A nanobody against isoleucyl-tRNA synthetase: side chains on a greasy, charged helical face

A binder for this site has to satisfy two kinds of chemistry at once. The target's surface is mostly helical, with exposed aromatic and aliphatic side chains that want to be covered, but arginines and acids sit among them and cost binding if they are buried without a partner. The target is a bacterial isoleucyl-tRNA synthetase, possibly one domain of it, and the binder is a nanobody. Structures and outcomes alike are computed, not measured, so real binding could turn out differently.

Target sequence: MNDDFWDELLKVRGEVNKVIEQARADKKVGGSLEAAVTLYADADLAAKLNALGDELRFVLLTSGANVADYASASADAQQSELLKGLKVALE
Starting nanobody: QVQLQESGGGLVQPGGSLRLSCAASGSISILDIIGWYRQAPGKQRELVAAIQSDGSLDYADSVKGRFTISRDNAKNTVYLQMNSLKPEDTAVYYCTAFRFEGLRFYWGQGTQVTVSS

Modelled complex:
């Protein structure tokens, strides 16, 4: 199995958790299972995340998880410091 | 290789309780996330509770305060205690697990919970 992707996936989860924690501090959500996220990812990362299908939200422990092209990211999406080809937005 | 088997479903009156069990054929200590999904007819699957290997717990708001997830590593079993059951809790409940090593997902076969007067 590709150990590089599961390390990458742990980083993605960490970045999603940062965004959700900020939203909880701002009282926009009650908890992670009430939050849905969009992951704006470069082509390589997006392909790997899409291979997880509907199960991605289980890994992230969110109510939903959508993957979109990195270049399409909204202004509100937060740039990941660990994964340059990733921005995260709450839906 | 881990296989998951749910038990404990059934018919219960509103306000009643059920305890679901998810027995694993292998060690549950290798699973990073274990949780319970439910799916009612005509609805999408909803993750209602999860427990991580570090003990972190997550619940959907719809069940918070009524459902409790727990694990017993010695028995290789995860439990979902469901109290104050409502008709809207009627669904097939699936035990689900994920292991980061190998990117492995595991699903049980489902157990029916019906809350009806």
């Amino acid at each position: 199995m590709n150990d590089d992707f599961w390390d990458e996936l742990l980083k993605v989860r960490g970045e999603v958790n940062k965004v959700i924690e900020q939203a909880r501090a701002d009282k926009k959500v009650g908890g992670s299972l009430e939050a849905a996220v969009t992951l704006y990812a470069d082509a390589d990362l997006a392909a790997k995340l899409n291979a997880l299908g509907d199960e991605l939200r289980f890994v992230l422990l969110t109510s939903g998880a959508n993957v979109a092209d990195y270049a399409s990211a909204s202004a509100d999406a937060q740039q990941s410091e660990l994964l340059k080809g990733l921005k995260v937005a709450l839906e | 290789q881990v296989q998951l088997q749910e038990s404990g479903g059934g018919l219960v009156q509103p306000g009643g309780s059920l305890r679901l069990s998810c027995a694993a054929s292998g060690s549950i200590s290798i699973l990073d996330i274990i949780g319970w999904y439910r799916q009612a007819p005509g609805k999408q699957r909803e993750l209602v509770a999860a427990i991580q290997s570090d003990g972190s717990l997550d619940y959907a708001d719809s069940v918070k305060g009524r459902f409790t997830i727990s694990r017993d590593n010695a028995k290789n079993t995860v439990y979902l205690q469901m109290n104050s059951l409502k008709p809207e809790d009627t669904a097939v409940y699936y035990c689900t697990a994920f292991r980061f090593e190998g990117l492995r997902f595991y699903w049980g076969q489902g157990t029916q919970v019906t809350v009806s007067s």

Numbering runs sequentially along each chain, not by an antibody scheme. The starting nanobody is the first template; an edited design replaces it only when predicted binding improves.

The first design combines Ile33 to Phe in CDR1 with Phe100 to Val, Glu101 to Val and Phe105 to Tyr in CDR3. In the template, Ile33 lies against the target's Phe58 and Val59, Phe100 against its Trp6, Leu9, Leu10, Arg13 and Val59, Glu101 against Trp6, and Phe105 against Leu52, Glu55, Phe58 and Val59. The four edits together are predicted to weaken binding greatly, and the template stays. The model gives no reliable placement for the new side chains, so contacts cannot explain the loss.

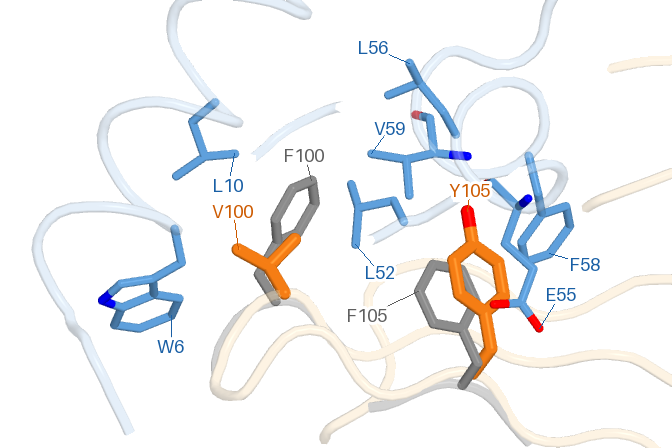
Phe105 to Tyr and Phe100 to Val, laid onto the earlier design's pose, near the target's Trp6, Leu10, Leu52, Glu55, Phe58 and Val59; old side chains are gray, new ones orange and target residues blue. Only one of the repeated predictions is pictured each time, with dashes for its possible hydrogen bonds; the text follows the consensus of the predictions, so the two can differ.

Next come Tyr59 to Leu in CDR2 and, in CDR3, Phe98 to Tyr, Phe100 to Trp and Glu101 to Met. Tyr59 only grazes the target's Leu33, while Phe98 covers Phe58 and Val59; Phe100 and Glu101 have the contacts already described. This design is a far poorer predicted binder, so the template is unchanged. Again the new side chains have no dependable placement, and the cause stays open.

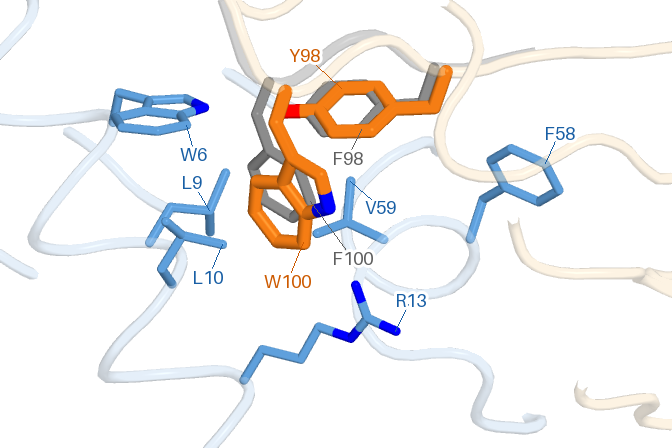
Phe100 to Trp and Phe98 to Tyr, with the target's Trp6, Leu9, Leu10, Arg13, Phe58 and Val59.

Ile33 to Tyr is tried alone, at the CDR1 position that rests on the target's Phe58 and Val59. Predicted binding is weaker, and the template is kept. Tyr33 hydrogen-bonds to the backbone of the target's Phe58 and lies against Leu61, and the binder's Asp32 gains a salt bridge with the target's Arg13. In exchange, the binder's Gln52 loses its hydrogen bond to that arginine and Tyr37 leaves Phe58. A polar, bulkier side chain probably suits this greasy patch less well than isoleucine.

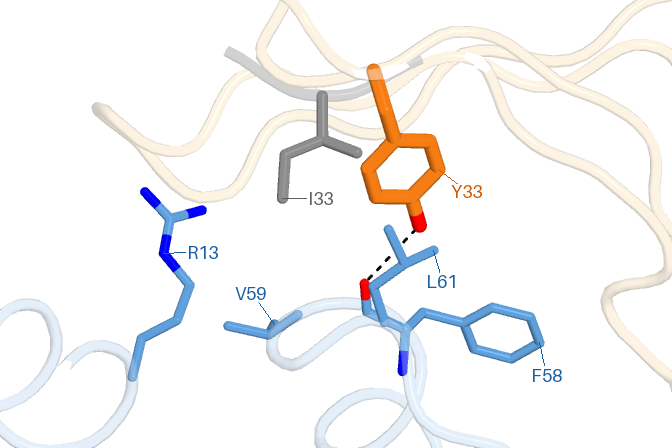
Ile33 to Tyr, with the target's Arg13, Phe58, Val59 and Leu61.

Four CDR3 edits follow: Thr96 to Ile, Glu101 to Gln, Leu103 to Asn and Phe105 to Ile. Thr96 touches the target's Phe58, and Leu103 sits on Phe5 and Trp6; Glu101 and Phe105 are as before. The calculation disfavors the set, and the template stands. Ile96 still meets Phe58, but Gln101 only skims Trp6, Asn103 keeps Phe5 alone, and Ile105 keeps just Glu55. Lost apolar cover is a likely factor, though the edits cannot be separated.

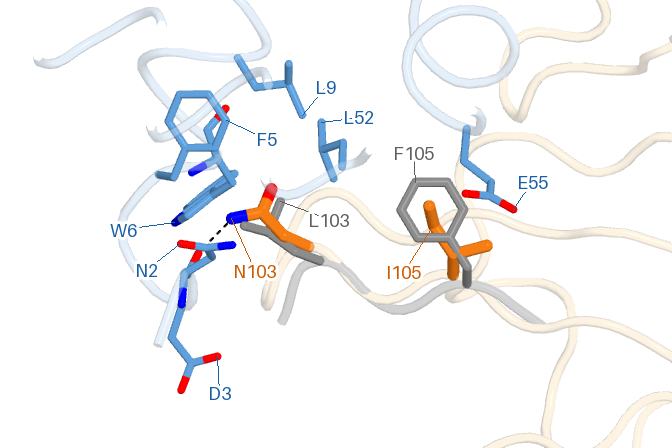
Leu103 to Asn and Phe105 to Ile, with the target's Asn2, Asp3, Phe5, Trp6, Leu9, Leu52 and Glu55.

Phe105 to Val tests one CDR3 position by itself, where phenylalanine spans the target's Leu52, Glu55, Phe58 and Val59. The edit is predicted to weaken binding and is not carried forward. Val105 reaches only Glu55, and the binder's Glu101 also comes away from the target's Trp6. The simplest inference is size: valine is too small to cover what phenylalanine covers.

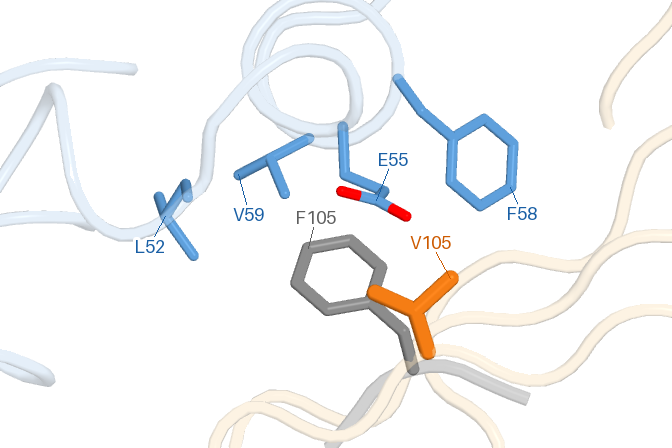
Phe105 to Val, with the target's Leu52, Glu55, Phe58 and Val59.

Ser56 to Arg in CDR2 is paired with Thr96 to Phe in CDR3. Ser56 has no steady contact with the target, while Thr96 touches its Phe58. This design is a better predicted binder and becomes the template. Arg56 lies loosely near the target's Asn17, Glu21 and Ser32, and Phe96 stays on Phe58, while the binder's Ile33, Phe98 and Phe105 let go of that residue. A positive charge near Glu21 and a larger aromatic surface on Phe58 both make sense, but the pair does not show which matters.

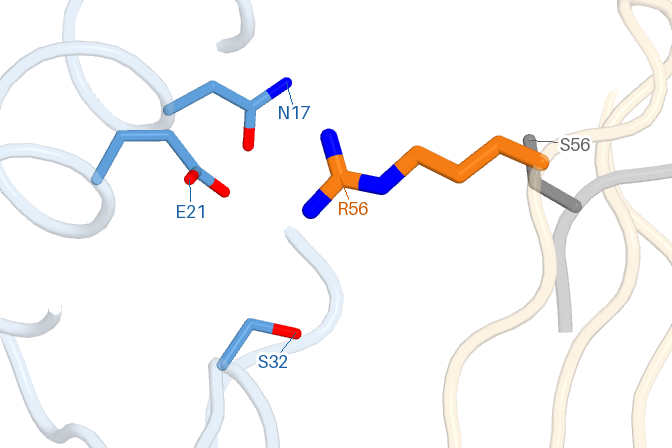
Ser56 to Arg, with the target's Asn17, Glu21 and Ser32.

Asp58 to Glu in CDR2 is now combined with Phe98 to Val, Glu101 to Arg and Gly102 to Met in CDR3. Asp58 hydrogen-bonds to the target's Ser32 and touches Leu33; Phe98 rests on Val59, Glu101 on Trp6, and Gly102 just meets Trp6. The set is predicted to strengthen binding greatly, and it becomes the template. Glu58 keeps Ser32 and Leu33 and adds a salt bridge with the target's Arg24. Arg101 stays on Trp6, Met102 reaches Asp3, and Val98 makes only light contact. The longer acid's reach to Arg24 is a plausible contributor, not a proven one.

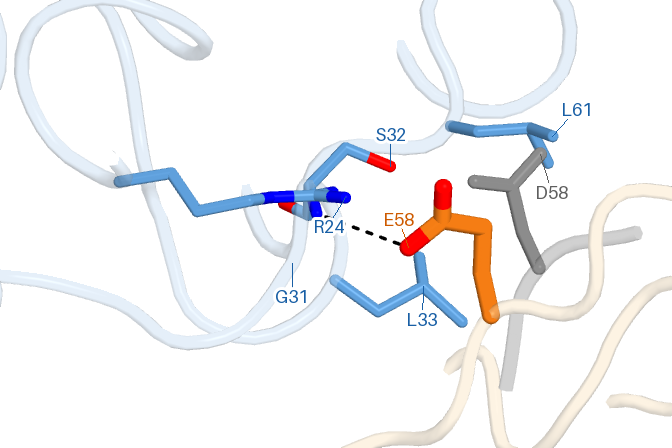
Asp58 to Glu, with the target's Arg24, Gly31, Ser32, Leu33 and Leu61.

Leu31 to Phe changes a CDR1 residue that has no steady contact with the target. Predicted binding is essentially unchanged, and the template stays. Phe31 finds no steady partner either, which fits the flat result; the one new contact is between the binder's Leu103 and the target's Leu52.

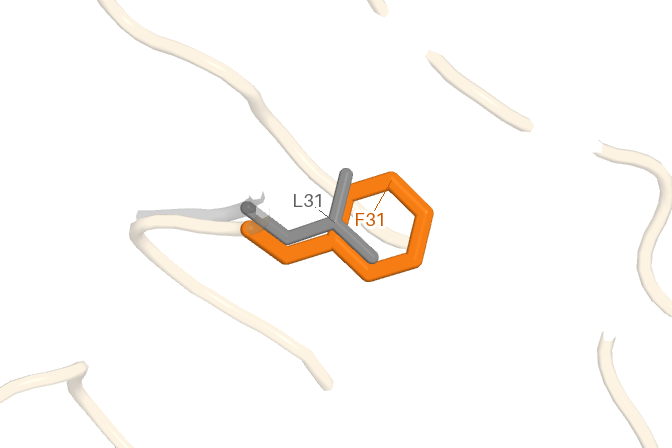
Leu31 to Phe, with no target residue close enough to be drawn.

Ala50 to Leu and Arg56 to Lys in CDR2 join Phe100 to Leu and Arg101 to Tyr in CDR3. In the template, Ala50 touches the target's Leu61, Arg56 forms a salt bridge with Glu21, Phe100 covers Leu10 and Arg13, and Arg101 lies on Trp6. The combination is a poorer predicted binder and is dropped. Leu50 adds Leu33, and the two CDR3 replacements keep their partners, but Lys56 only skims Glu21. Losing that salt bridge may be part of the cost.

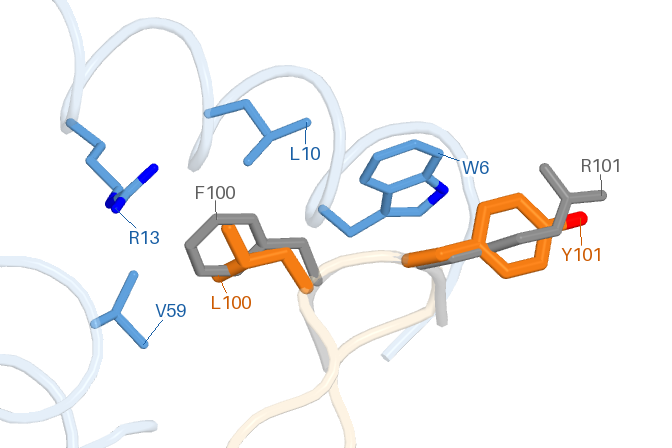
Phe100 to Leu and Arg101 to Tyr, with the target's Trp6, Leu10, Arg13 and Val59.

Gln52 to Asn is a single edit in CDR2, where glutamine hydrogen-bonds to the target's Arg13 and lies on Leu61. Predicted binding is stronger, and Asn52 enters the template. It keeps both contacts, while the neighboring Ser53 gains its own hydrogen bond to Arg13 and the binder's Phe105 regains Leu52. The shorter amide seems to keep the useful polarity while letting its neighbor take part.

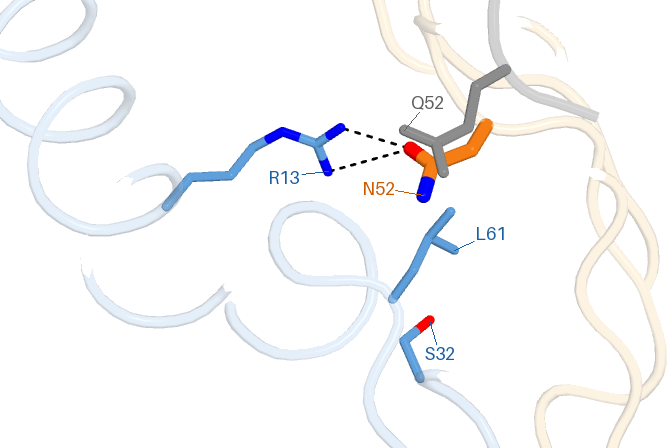
Gln52 to Asn, with the target's Arg13, Ser32 and Leu61.

Asn52 to Lys and Tyr59 to Leu in CDR2 are tried with Arg101 to Asn and Leu103 to Phe in CDR3. Asn52 has the contacts just described, Tyr59 grazes the target's Leu33 and Glu34, Arg101 covers Trp6, and Leu103 meets Leu9. The design is predicted to bind far worse, and the template holds. Phe103 spreads over Trp6, Leu9, Leu10 and Val59, yet Asn101 touches nothing steadily, and the hydrogen bonds from positions 52 and 53 to Arg13 disappear. Lysine brings positive charge toward an arginine, a likely penalty.

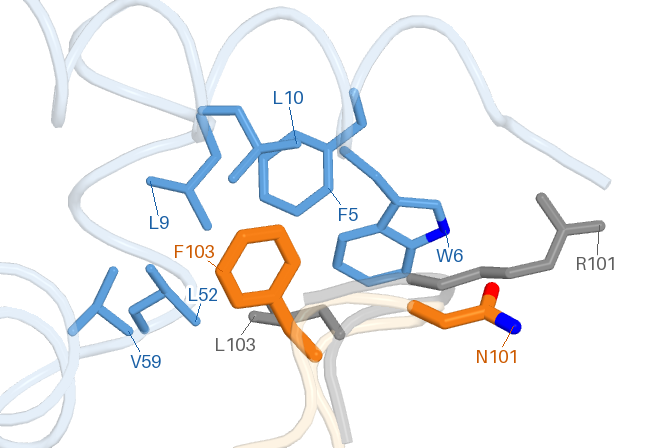
Leu103 to Phe and Arg101 to Asn, with the target's Phe5, Trp6, Leu9, Leu10, Leu52 and Val59.

Ser53 to Met in CDR2 goes with Phe100 to Tyr, Arg101 to Pro and Phe105 to Val in CDR3. Ser53 hydrogen-bonds to the target's Arg13; Phe100 covers Leu10 and Arg13, Arg101 Trp6, and Phe105 Leu52, Glu55 and Val59. The calculation disfavors this design, so nothing changes in the template. Met53 lies on Arg13 without the hydrogen bond, Tyr100 keeps only Leu10, and Pro101 and Val105 make slight contact. Smaller side chains at the last two positions probably cover too little.

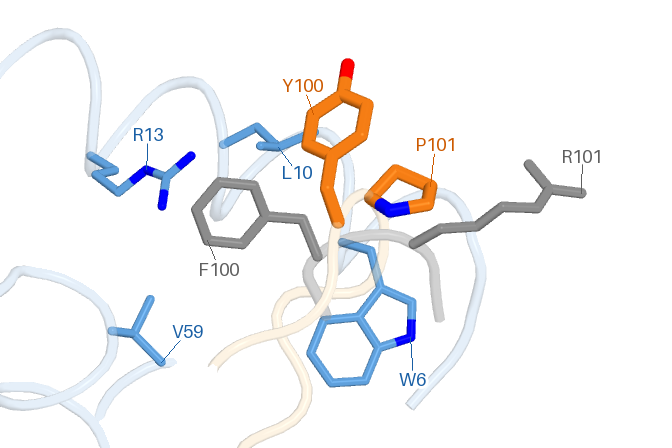
Phe100 to Tyr and Arg101 to Pro, with the target's Trp6, Leu10, Arg13 and Val59.

Phe96 to Tyr and Met102 to Leu both fall in CDR3. Phe96 lies on the target's Phe58, and Met102 lightly touches Asp3 and Trp6. Together they are predicted to weaken binding greatly, and the template remains. Tyr96 stays on Phe58 and even hydrogen-bonds to its backbone, but Leu102 has no steady contact, and the binder's Arg45 loses a salt bridge with the target's Asp54. That lost charge pairing may outweigh the new hydrogen bond.

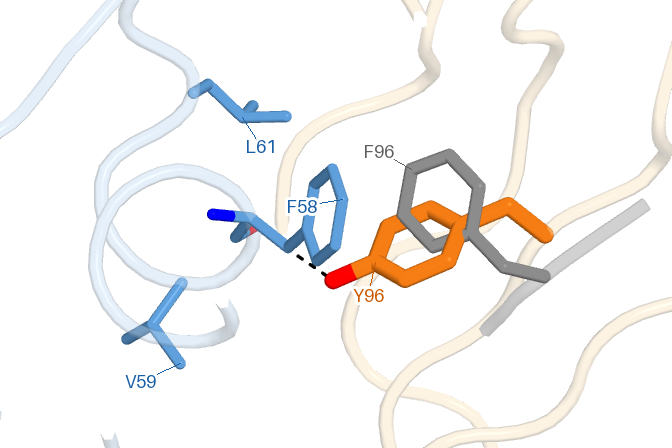
Phe96 to Tyr, with the target's Phe58, Val59 and Leu61.

Asn52 to Ser returns to CDR2 as a single edit, at the residue that hydrogen-bonds to the target's Arg13 and rests on Leu61. Predicted binding is weaker, and Asn52 stays. Ser52 only brushes those two residues, Ser53 loses its hydrogen bond to Arg13, and Phe105 leaves Leu52. Serine is polar but probably too short here.

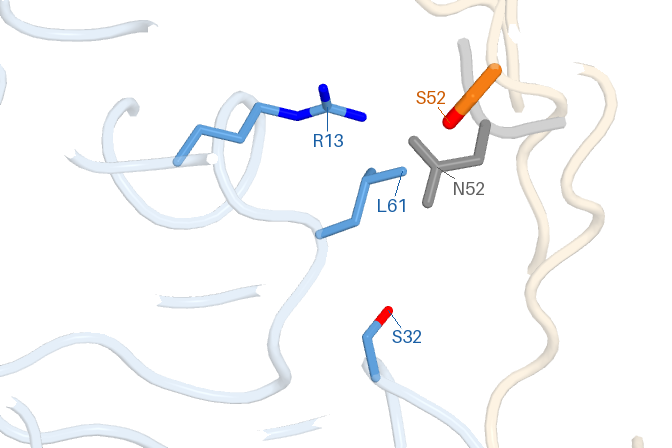
Asn52 to Ser, with the target's Arg13, Ser32 and Leu61.

Ser53 to Tyr in CDR2 is combined with Phe96 to Met, Phe100 to Tyr and Met102 to Phe in CDR3. The old residues hydrogen-bond to the target's Arg13, cover Phe58, cover Leu10 and Arg13, and graze Asp3 and Trp6, respectively. This is a much poorer predicted binder, and the template is retained. Tyr100 gains Trp6, Val59 and hydrogen bonds, but Met96 and Phe102 have no steady contact, and the salt bridge from Arg45 to the target's Asp54 is gone again. The loss of aromatic cover on Phe58 may contribute.

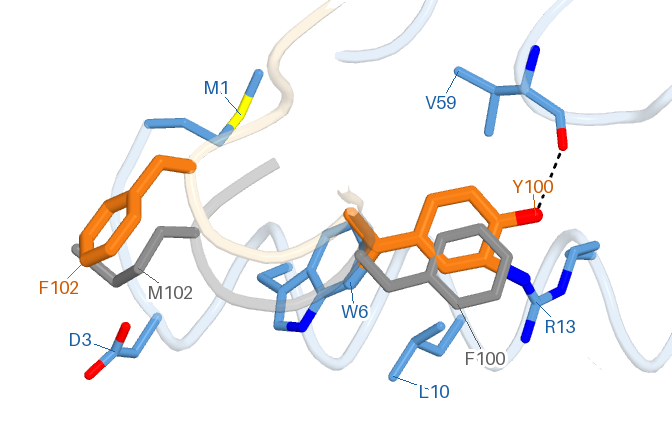
Phe100 to Tyr and Met102 to Phe, with the target's Met1, Asp3, Trp6, Leu10, Arg13 and Val59.

Glu58 to Asp in CDR2 accompanies Met102 to Pro in CDR3. Glu58 pairs with the target's Arg24, hydrogen-bonds to the Ser32 backbone and touches Leu33; Met102 grazes Asp3 and Trp6. The pair is predicted to bind worse and is set aside. Asp58 keeps Ser32 and Leu33 but not Arg24, and Pro102 has no steady contact. The shorter acid's lost salt bridge is a reasonable explanation, even though the binder's Arg101 gains one with the target's Asp7.

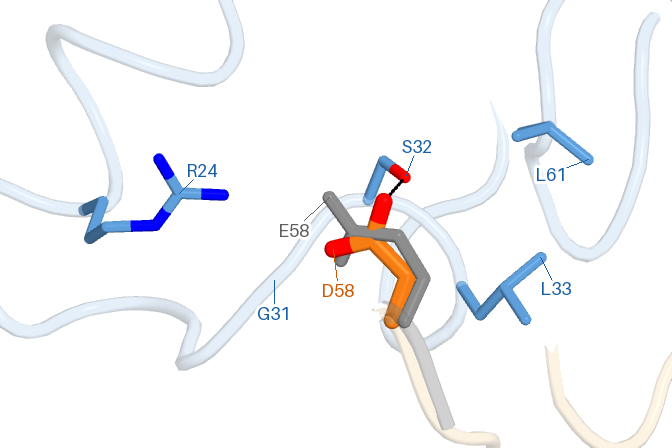
Glu58 to Asp, with the target's Arg24, Gly31, Ser32, Leu33 and Leu61.

Ser53 to Arg in CDR2 and Phe105 to Trp in CDR3 come next. Ser53 hydrogen-bonds to the target's Arg13, and Phe105 covers Leu52, Glu55 and Val59. Predicted binding is far weaker, so the template is untouched. Trp105 keeps all three partners, but Arg53 has no steady contact, the binder's Asn52 leaves Leu61, and Arg56 loses its salt bridge with Glu21. Another positive charge near Arg13 is a plausible source of trouble.

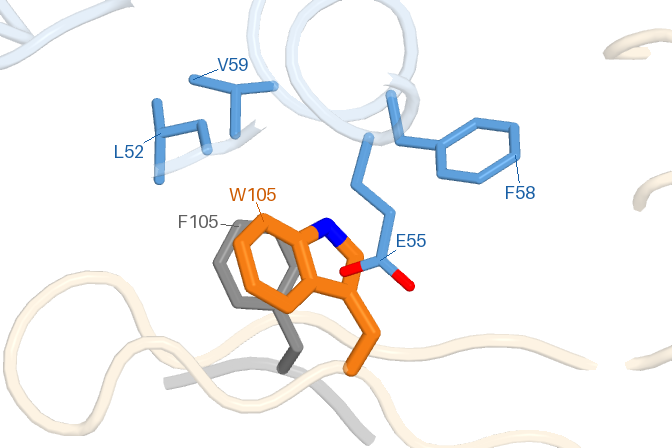
Phe105 to Trp, with the target's Leu52, Glu55, Phe58 and Val59.

Ser53 to Gly in CDR2 joins Phe96 to Tyr, Phe100 to His and Phe105 to Met in CDR3. The replaced residues have the template contacts given above: Ser53 with the target's Arg13, Phe96 with Phe58, Phe100 with Leu10 and Arg13, and Phe105 with Leu52, Glu55 and Val59. The design is strongly disfavored by the calculation, and the template stays. Tyr96 again hydrogen-bonds to the Phe58 backbone, but Gly53 merely grazes Arg13, His100 merely grazes Trp6, and Met105 loses Leu52. Reduced apolar cover is a likely part of the loss.

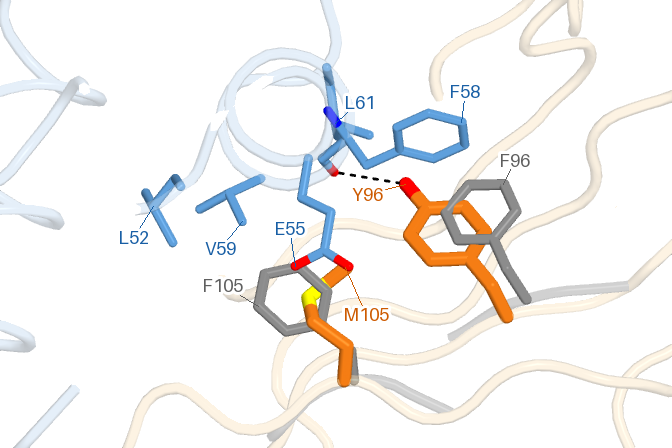
Phe105 to Met and Phe96 to Tyr, with the target's Leu52, Glu55, Phe58, Val59 and Leu61.

The best design is therefore the template that took in Asn52. It differs from the start by Asn52, Arg56, Glu58, Phe96, Val98, Arg101 and Met102, and is predicted to bind far better than the starting nanobody.

Final nanobody: QVQLQESGGGLVQPGGSLRLSCAASGSISILDIIGWYRQAPGKQRELVAAINSDGRLEYADSVKGRFTISRDNAKNTVYLQMNSLKPEDTAVYYCFAVRFRMLRFYWGQGTQVTVSS

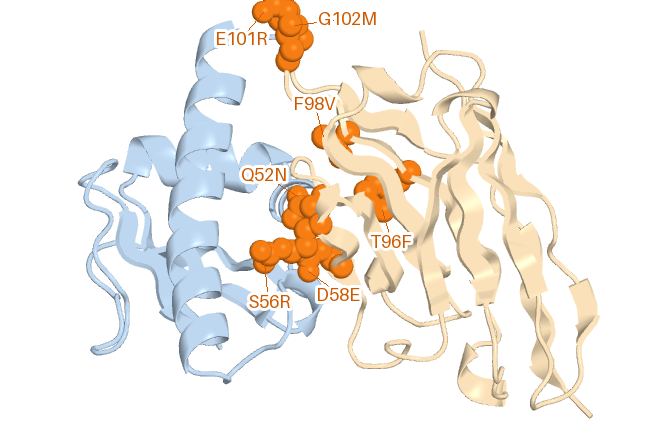
The whole final complex, with the target pale blue, the binder pale orange and the side chains that differ from the start as orange spheres.

For this target, the predictions favor a greasy core framed by well-placed polar and charged groups. Isoleucine at binder position 33 suits the patch around the target's Phe58, Val59 and Leu61; tyrosine alone does worse. Phenylalanine at 105 is best supported against valine, which loses on its own. Phenylalanine at 96 and 100 also survives every replacement tried from the final template, but always in company, so the evidence there is softer.

Around the target's Arg13, position 52 wants a short amide: asparagine beats both glutamine and serine in single edits. Serine at 53 adds a hydrogen bond, and no design that replaces it improves. At the rim, the predictions favor glutamate at 58 facing the target's Arg24 and arginine at 56 facing its Glu21, though neither is isolated. Arginine at 101, lying on Trp6, arrives in a strongly favored set, with the same caution.

What to avoid follows from this: small side chains at 105, a polar ring at 33, and, more tentatively, extra positive charge beside the target's Arg13 or tyrosine at 96. A new hydrogen bond or a wider contact is not enough if it comes with the loss of contacts elsewhere.